Side-chain chemistry at the interface between a minibinder and an ABM domain protein

The site examined here, on an ABM domain-containing protein from Alphaproteobacteria, posed a problem of mixed chemistry. Methionine, proline and phenylalanine side chains lay among several glutamates and beside a loop with exposed backbone groups. A binder therefore had to cover nonpolar surface while accommodating charges and hydrogen-bonding groups that would otherwise be satisfied by water. All structures and binding effects described here were computed, and none should be taken as an experimental measurement.

Target sequence: MATDDVEFVAILTLRYMEPHLMGLAHDWVEQNAPAEIPGATRMRSFHIAPDRGMSIIWFESQEALDAQLPMIKEFQNMLAEKFQGRAETQKGVTSPNLQFGD

Starting minibinder sequence: SSAARFAAFLLNLIKDGKSLDKILEIVTGYIKGGRDADETLAALRAAVEEAKREDPSFDAEEAFRRVDALHEEYDRARSQ

This is the structural model for those sequences.
Amino acid sequence: MATDDVEFVAILTLRYMEPHLMGLAHDWVEQNAPAEIPGATRMRSFHIAPDRGMSIIWFESQEALDAQLPMIKEFQNMLAEKFQGRAETQKGVTSPNLQFGD
Amino acid sequence: SSAARFAAFLLNLIKDGKSLDKILEIVTGYIKGGRDADETLAALRAAVEEAKREDPSFDAEEAFRRVDALHEEYDRARSQ
Repeated sequence: MATDDVEFVAILTLRYMEPHLMGLAHDWVEQNAPAEIPGATRMRSFHIAPDRGMSIIWFESQEALDAQLPMIKEFQNMLAEKFQGRAETQKGVTSPNLQFGD
Repeated sequence: SSAARFAAFLLNLIKDGKSLDKILEIVTGYIKGGRDADETLAALRAAVEEAKREDPSFDAEEAFRRVDALHEEYDRARSQ
């Protein structure tokens, strides 16, 4: 039962040359991103600084995450190139010993 | 539509000069994630046709061969 709470995430960060580029990138994403990410169950996006955004995408399994990672990376590369940004994409899995709440 | 948005994304990859291997990896991942193979490959065909219309020097023939080969693979898997 505890293993049922294992989560798999892609963590996307993008730092823009200037803060106004983040707004332009958001508008472009709304028009150009794939409408869904197969196997993704949840996505949350954050403004972590005036020139930095972060998104976390939850996947139903490691296999689902790995299958979509190439698409995610290429989309991030397009954003970084188009809006003078630097993108990073990371994978994460639940730490078995550091969990709070459900 | 979801298919149209995916086709537009694939077209952007083609126009950015991404390799056909990379594009097919993305398409395979989409299908592996549960999307219908026929719809997904149709989206890729549409992107290849549009790329050919925009840039006649684009090697659409190899792209169509690769798409057809992959589609035949899925057809065989379904008939077993």

The 80-residue binder met the target through its first two helices and the loops following them. Its first helix lay against the target's loop around Pro34 and the helical residues Met71, Phe75 and Met78, while its second ran past the target's Gln68, Pro70 and Glu74. Each mutant was made from the running best, initially the starting design, and compared with it.

(1) The first mutant carried N12E. The binder's Asn12, in the first helix, had rested against the target's Met78. The mutant was predicted to bind about as tightly as the running best, and the change was not kept. Glu12 preserved the contact with Met78 and added a salt bridge to the target's Lys82. An exposed ion pair may have repaid little more than the cost of partly removing water from its charges.

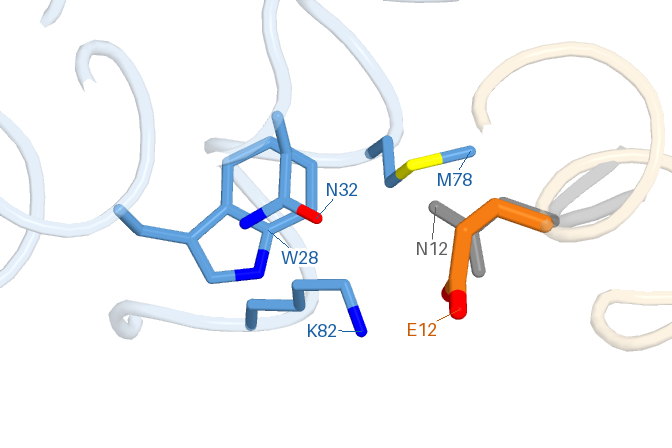
The N12E change near the target's Met78 and Lys82, with the old side chain in gray, the new one in orange and target residues in blue. Each close-up shows one of several predicted models, with close polar atoms joined by dashes; the text counts only contacts that most of the models share.

(2) N12W+D16W altered successive turns of the first helix, where Asn12 had touched the target's Met78 and Asp16 had placed its negative charge near the target's Glu81. Judged against the running best, the pair diminished predicted binding and was discarded. Trp12 reached the target's Trp28, Phe75 and Met78, while Trp16 lay against Met78, Glu81 and Lys82 and hydrogen-bonded to Glu81. These added contacts did not explain the loss. Two indole rings may have been awkward to accommodate, but neither could be blamed individually.

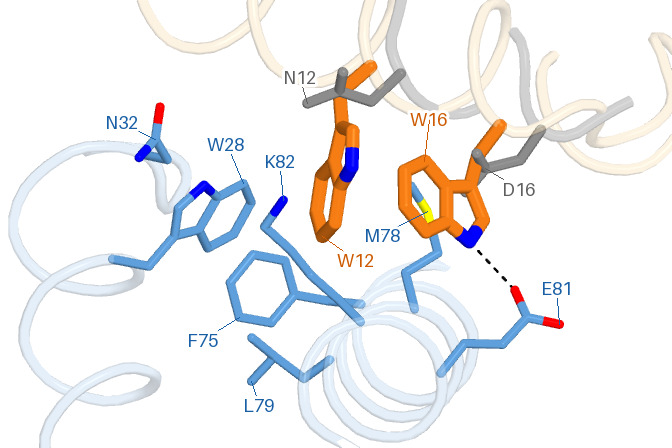
N12W+D16W, shown with target residues including Trp28, Phe75, Met78, Glu81 and Lys82.

(3) Y30E replaced a tyrosine in the binder's second helix that had hydrogen-bonded to the backbone of the target's Glu36 and covered its Pro38 and Met71. On assessment, the mutant fell far short of the running best in predicted binding and was rejected. It could not be placed reliably on the target. Glutamate offered neither a hydrogen-bond donor nor a broad nonpolar face, and its charge was probably unwelcome near Glu36.

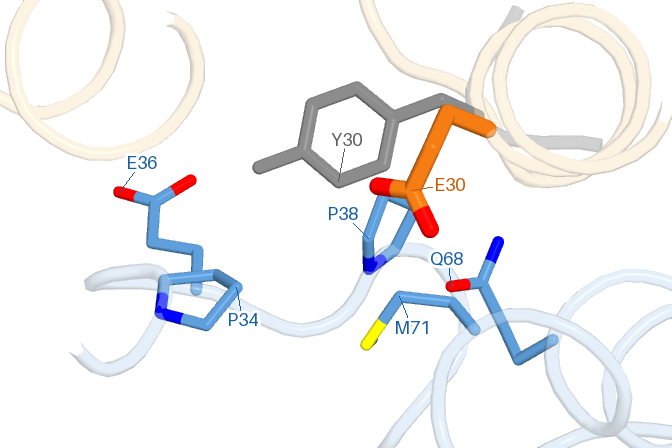
Y30E beside the target's Glu36, Pro38 and Met71.

(4) In R5Y+K32S, one change fell in each helix. The binder's Arg5 had hydrogen-bonded to the backbone of the target's Glu30, Gln31 and Ala33 and touched its Ala35; the binder's Lys32 had lain against the target's Ala67. Relative to the running best, the pair made a poorer predicted binder and was dropped. Tyr5 rested on the target's Pro34 and Ala35 without those hydrogen bonds, and Ser32 only grazed Ala67. Either loss could have contributed.

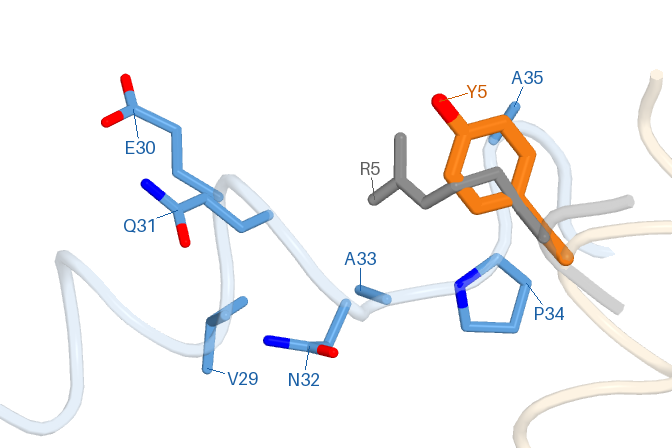
The R5Y change against the target segment from Val29 to Ala35.

(5) Y30L returned to the binder's Tyr30, with its hydrogen bond to the target's Glu36 backbone and its contacts with Pro38 and Met71. This mutant was computed to bind far more loosely than the running best and was set aside. No dependable model of the complex emerged. Leucine was nonpolar but shorter than tyrosine and unable to donate a side-chain hydrogen bond, suggesting that hydrophobicity alone was insufficient here.

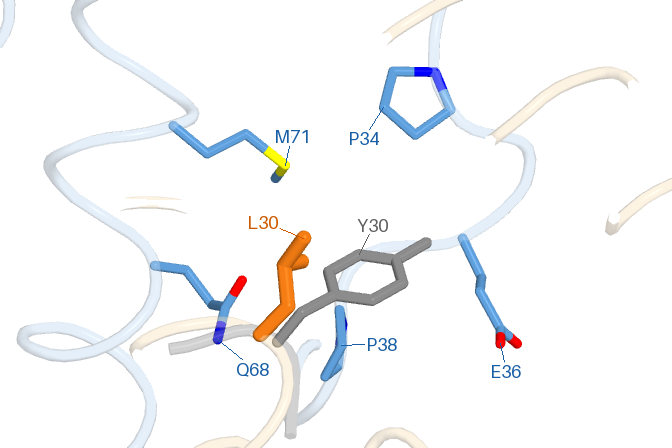
Y30L with the target's Glu36, Pro38 and Met71.

(6) N12F+Y30R changed both Asn12, which had touched the target's Met78, and Tyr30, which had bridged the target's Glu36 backbone, Pro38 and Met71. Judged against the running best, the pair improved predicted binding, and it became the new running best. Phe12 lay across the target's Met78 and Lys82, while Arg30 touched Pro38. The binder's Arg5 gained contacts with the target's Gln31, Asn32 and Ala33 but left Ala35, and the binder's Phe9 left Pro34. Broader nonpolar coverage at position 12 and a long cation near the target's Glu36 were both plausible benefits, although their shares could not be separated.

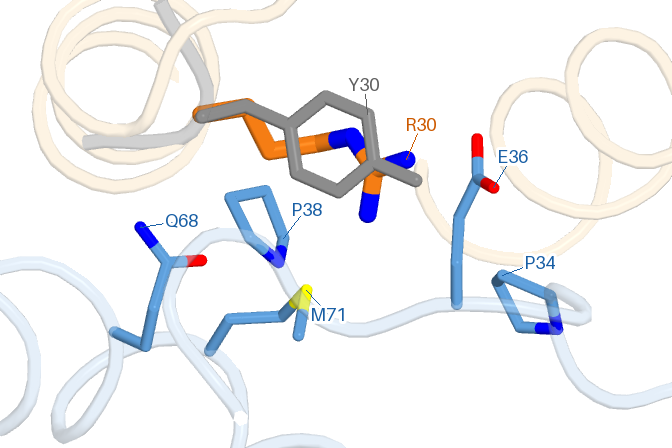
The Y30R change near the target's Glu36, Pro38 and Met71.

(7) L13M altered a first-helix leucine that, in the new running best, lay against the target's Glu74. When assessed, the mutant was predicted to underperform the running best, so leucine stayed. Met13 touched the same glutamate, and the contacts offered no explanation. Possibly the more flexible methionine cost more to hold in place.

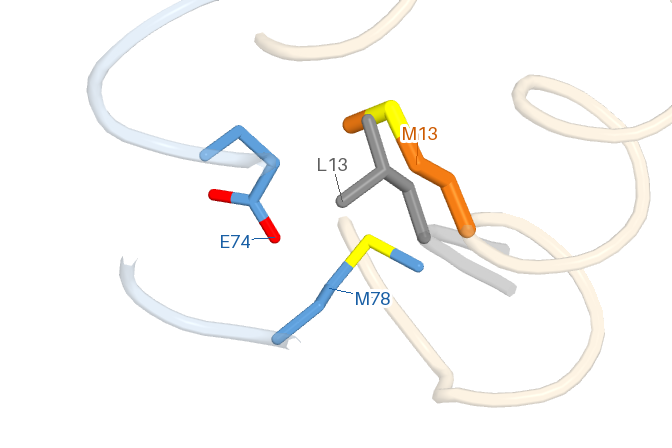
L13M beside the target's Glu74 and Met78.

(8) R35L lay in the loop after the binder's second helix, where Arg35 had touched the target's Glu36 and Pro38 and formed a salt bridge with Glu36. Relative to the running best, it made a better predicted binder and was carried forward. Leu35 gave up the salt bridge but kept the contact with Pro38, and the binder's Ser2 gained a hydrogen bond to the backbone of the target's Ala35. Leucine may have suited the proline ring better, and the binder's Arg30 may have made a second cation near Glu36 unnecessary.

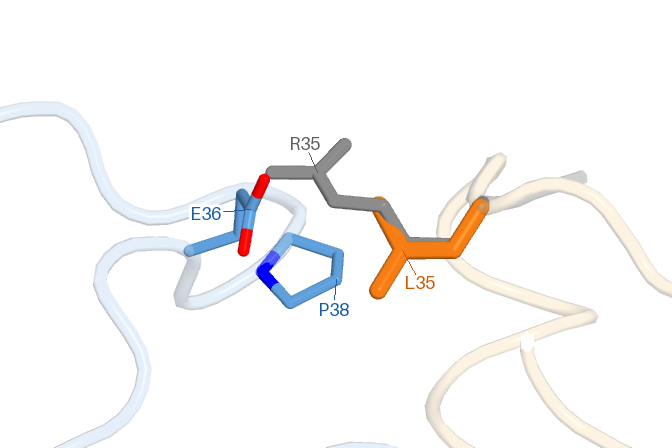
R35L next to the target's Glu36 and Pro38.

(9) K22I replaced a second-helix lysine that by this stage made only marginal contact with the target's Glu74. The mutant was predicted to bind more tightly than the running best and took its place. Ile22 settled against Glu74. The compact side chain probably covered the glutamate's methylene groups better than a mobile lysine had, while the binder's Lys18 remained available to pair with the charge.

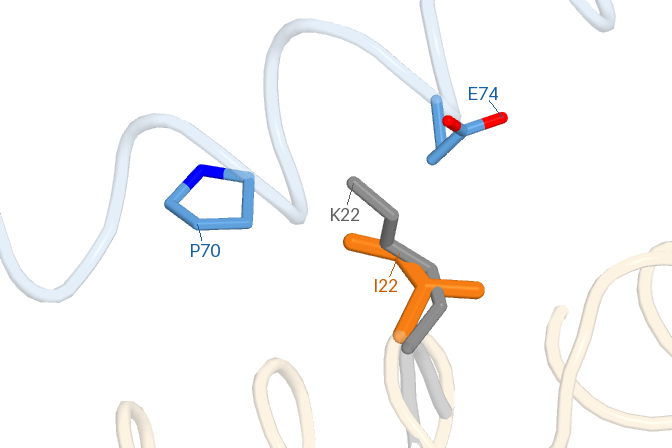
K22I with the target's Pro70 and Glu74.

(10) G33V added a side chain to the binder's second helix, where Gly33 had just brushed the target's Pro38. Judged against the running best, it greatly diminished predicted binding and was not retained. The binding arrangement became too uncertain to describe. A branched side chain may have obstructed the close approach to the target or disturbed the end of the helix.

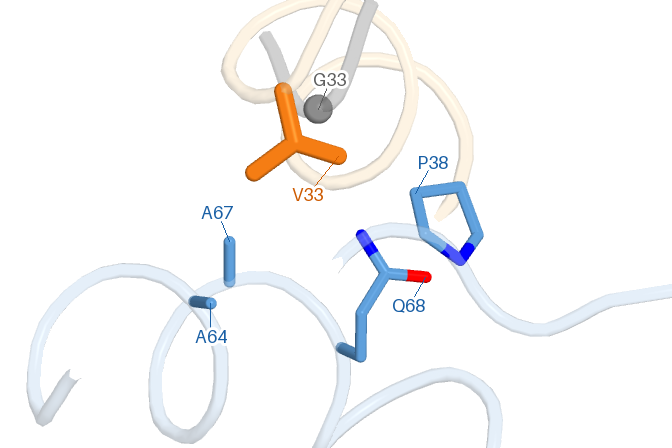
G33V among the target's Pro38, Ala64, Ala67 and Gln68.

(11) F12S removed the binder's ring that had covered the target's Met78 and Lys82. On assessment, predicted binding fell below that of the running best, and phenylalanine was kept. Ser12 touched only Met78, which the binder's Leu13 now also reached. Further away, the binder's Ser2 lost its hydrogen bonds to the target's Ala35 and Glu36, and Arg5 lost contact with Pro34. The ring thus appeared useful, perhaps both for covering surface and for steadying the first helix.

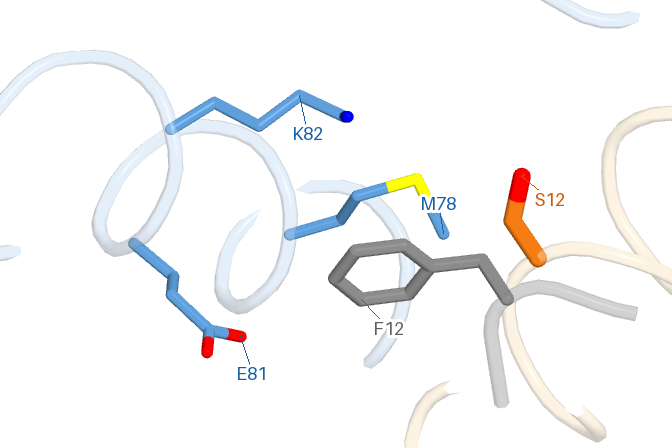
F12S near the target's Met78, Glu81 and Lys82.

(12) R30N shortened the binder's Arg30, which in the current model formed a backbone hydrogen bond and a salt bridge with the target's Glu36 and lay against Met71. Relative to the running best, the change made a much poorer predicted binder and was rejected. Asn30 scarcely reached the target's Pro38, Gln68 and Met71. The binder's Ser2 also lost both hydrogen bonds, and its Phe6 left the target's Pro34. Asparagine could donate a hydrogen bond but was apparently too short to deliver it.

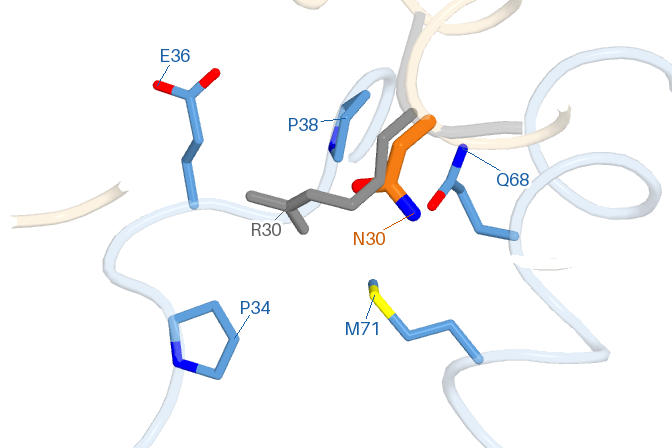
R30N with the target's Glu36, Pro38, Gln68 and Met71.

(13) F6W+F9Y altered two first-helix rings. The binder's Phe6 had rested on the target's Pro34 and Met71, and Phe9 on Met71, Glu74, Phe75 and Met78. The mutant was modelled as binding far more loosely than the running best and was discarded. Its position on the target could not be established. A larger indole or a buried hydroxyl could each have disrupted this largely nonpolar patch, and the pair did not distinguish between them.

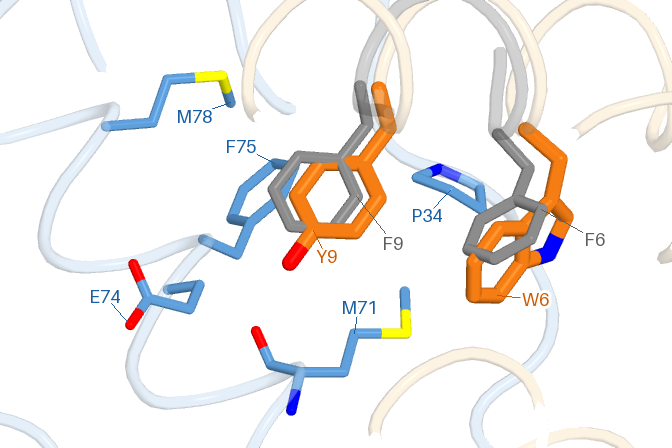
F6W+F9Y laid onto the earlier design's pose, with the target's Pro34, Met71, Glu74, Phe75 and Met78.

(14) F9H changed only the binder's Phe9, the ring seated among the target's Met71, Glu74, Phe75 and Met78. Judged against the running best, it sharply reduced predicted binding and was dropped. The calculation yielded no trustworthy complex. A smaller, polar imidazole was probably a poor partner for the methionines and phenylalanine, a reading also consistent with the result for the tyrosine-containing pair.

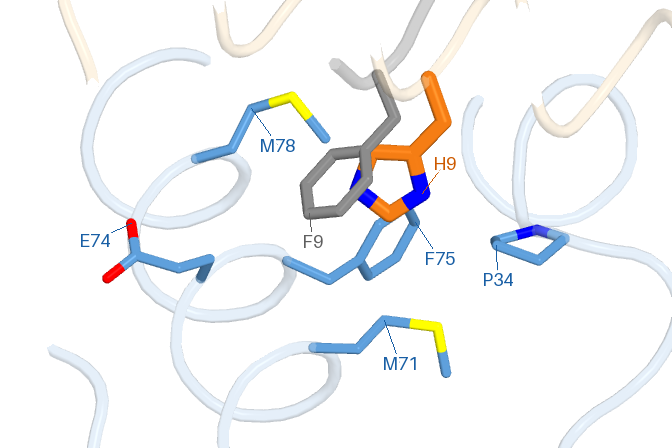
F9H among the target's Met71, Glu74, Phe75 and Met78.

(15) R30A reduced to a methyl group the binder's arginine that had engaged the target's Glu36 and Met71. When assessed, the mutant trailed the running best by a wide margin in predicted binding, so arginine remained. Ala30 made only glancing contact with the target's Pro38 and Gln68. The binder's Gly33 gained a backbone hydrogen bond to the target's Gly39, but Ser2 lost its bond to Glu36 and Phe6 left Met71. Taken together, the variants suggested that position 30 needed both length and a hydrogen-bond donor, which tyrosine and arginine each supplied.

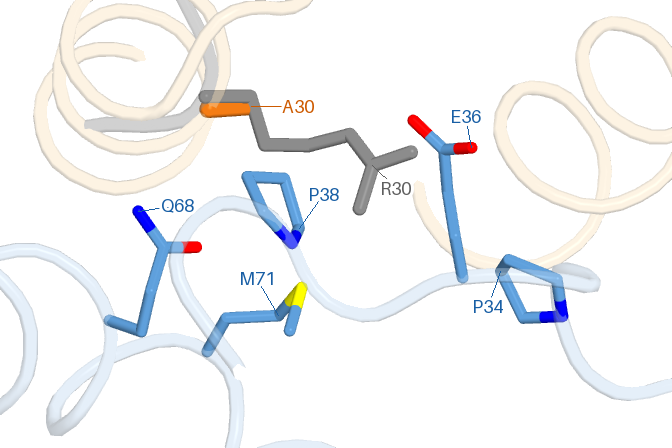
R30A near the target's Glu36, Pro38, Gln68 and Met71.

(16) R5K exchanged one cation for another. The binder's Arg5 had hydrogen-bonded to the backbone of the target's Glu30, Gln31 and Ala33 and lain along Gln31 through Pro34. Relative to the running best, the change gave a roughly equivalent predicted binder and was not adopted. Lys5 kept the hydrogen bond to Gln31 and touched the target's Asn32, Ala33 and Pro34. A flexible cation directed at the backbone carbonyls seemed sufficient, even without arginine's full network.

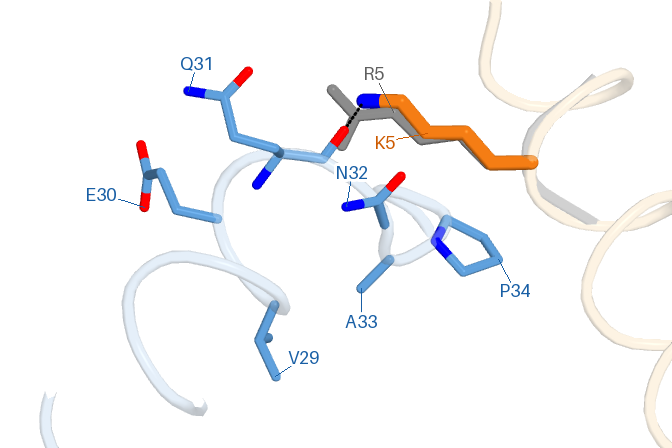
R5K against the target segment from Val29 to Pro34.

The best design overall carried N12F+K22I+Y30R+R35L. It was predicted to bind far better than the starting design, and its interface was modelled with confidence.

Final minibinder sequence: SSAARFAAFLLFLIKDGKSLDIILEIVTGRIKGGLDADETLAALRAAVEEAKREDPSFDAEEAFRRVDALHEEYDRARSQ

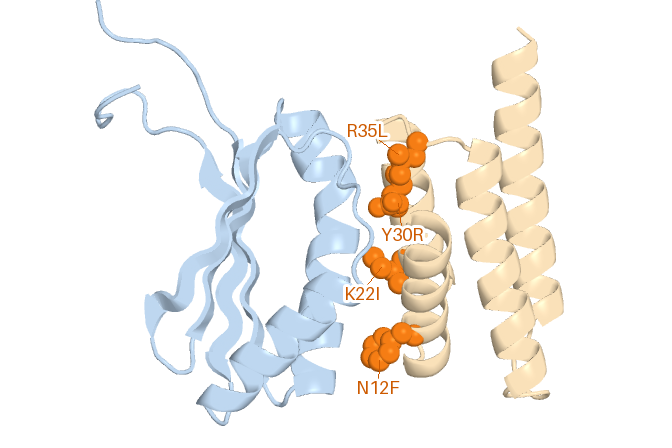
The final complex, with the target in pale blue, the binder in pale orange and side chains that differ from the start as orange spheres.

For this target, the predictions favored a nonpolar center flanked by long hydrogen-bond donors. The binder's Phe9 occupied the patch formed by the target's Met71, Phe75 and Met78, with Phe6 beside it and Phe12 extending over Met78 and Lys82. Binder position 30 called for arginine or tyrosine, able to reach both the target's Glu36 backbone and Met71, while position 5 accepted arginine or lysine against the backbone around the target's Gln31. At the margins, the models preferred the binder's Leu13 and Ile22 against the target's Glu74, and Leu35 against its Pro38; salt bridges from positions 12 and 35 brought no evident advantage.

The predictions argued most strongly against short, acidic or purely aliphatic residues at binder position 30, histidine at 9, valine in place of Gly33, and the combined alteration of Phe6 and Phe9. They also disfavored serine at 12, methionine at 13, paired tryptophans at 12 and 16, and tyrosine at 5 together with serine at 32.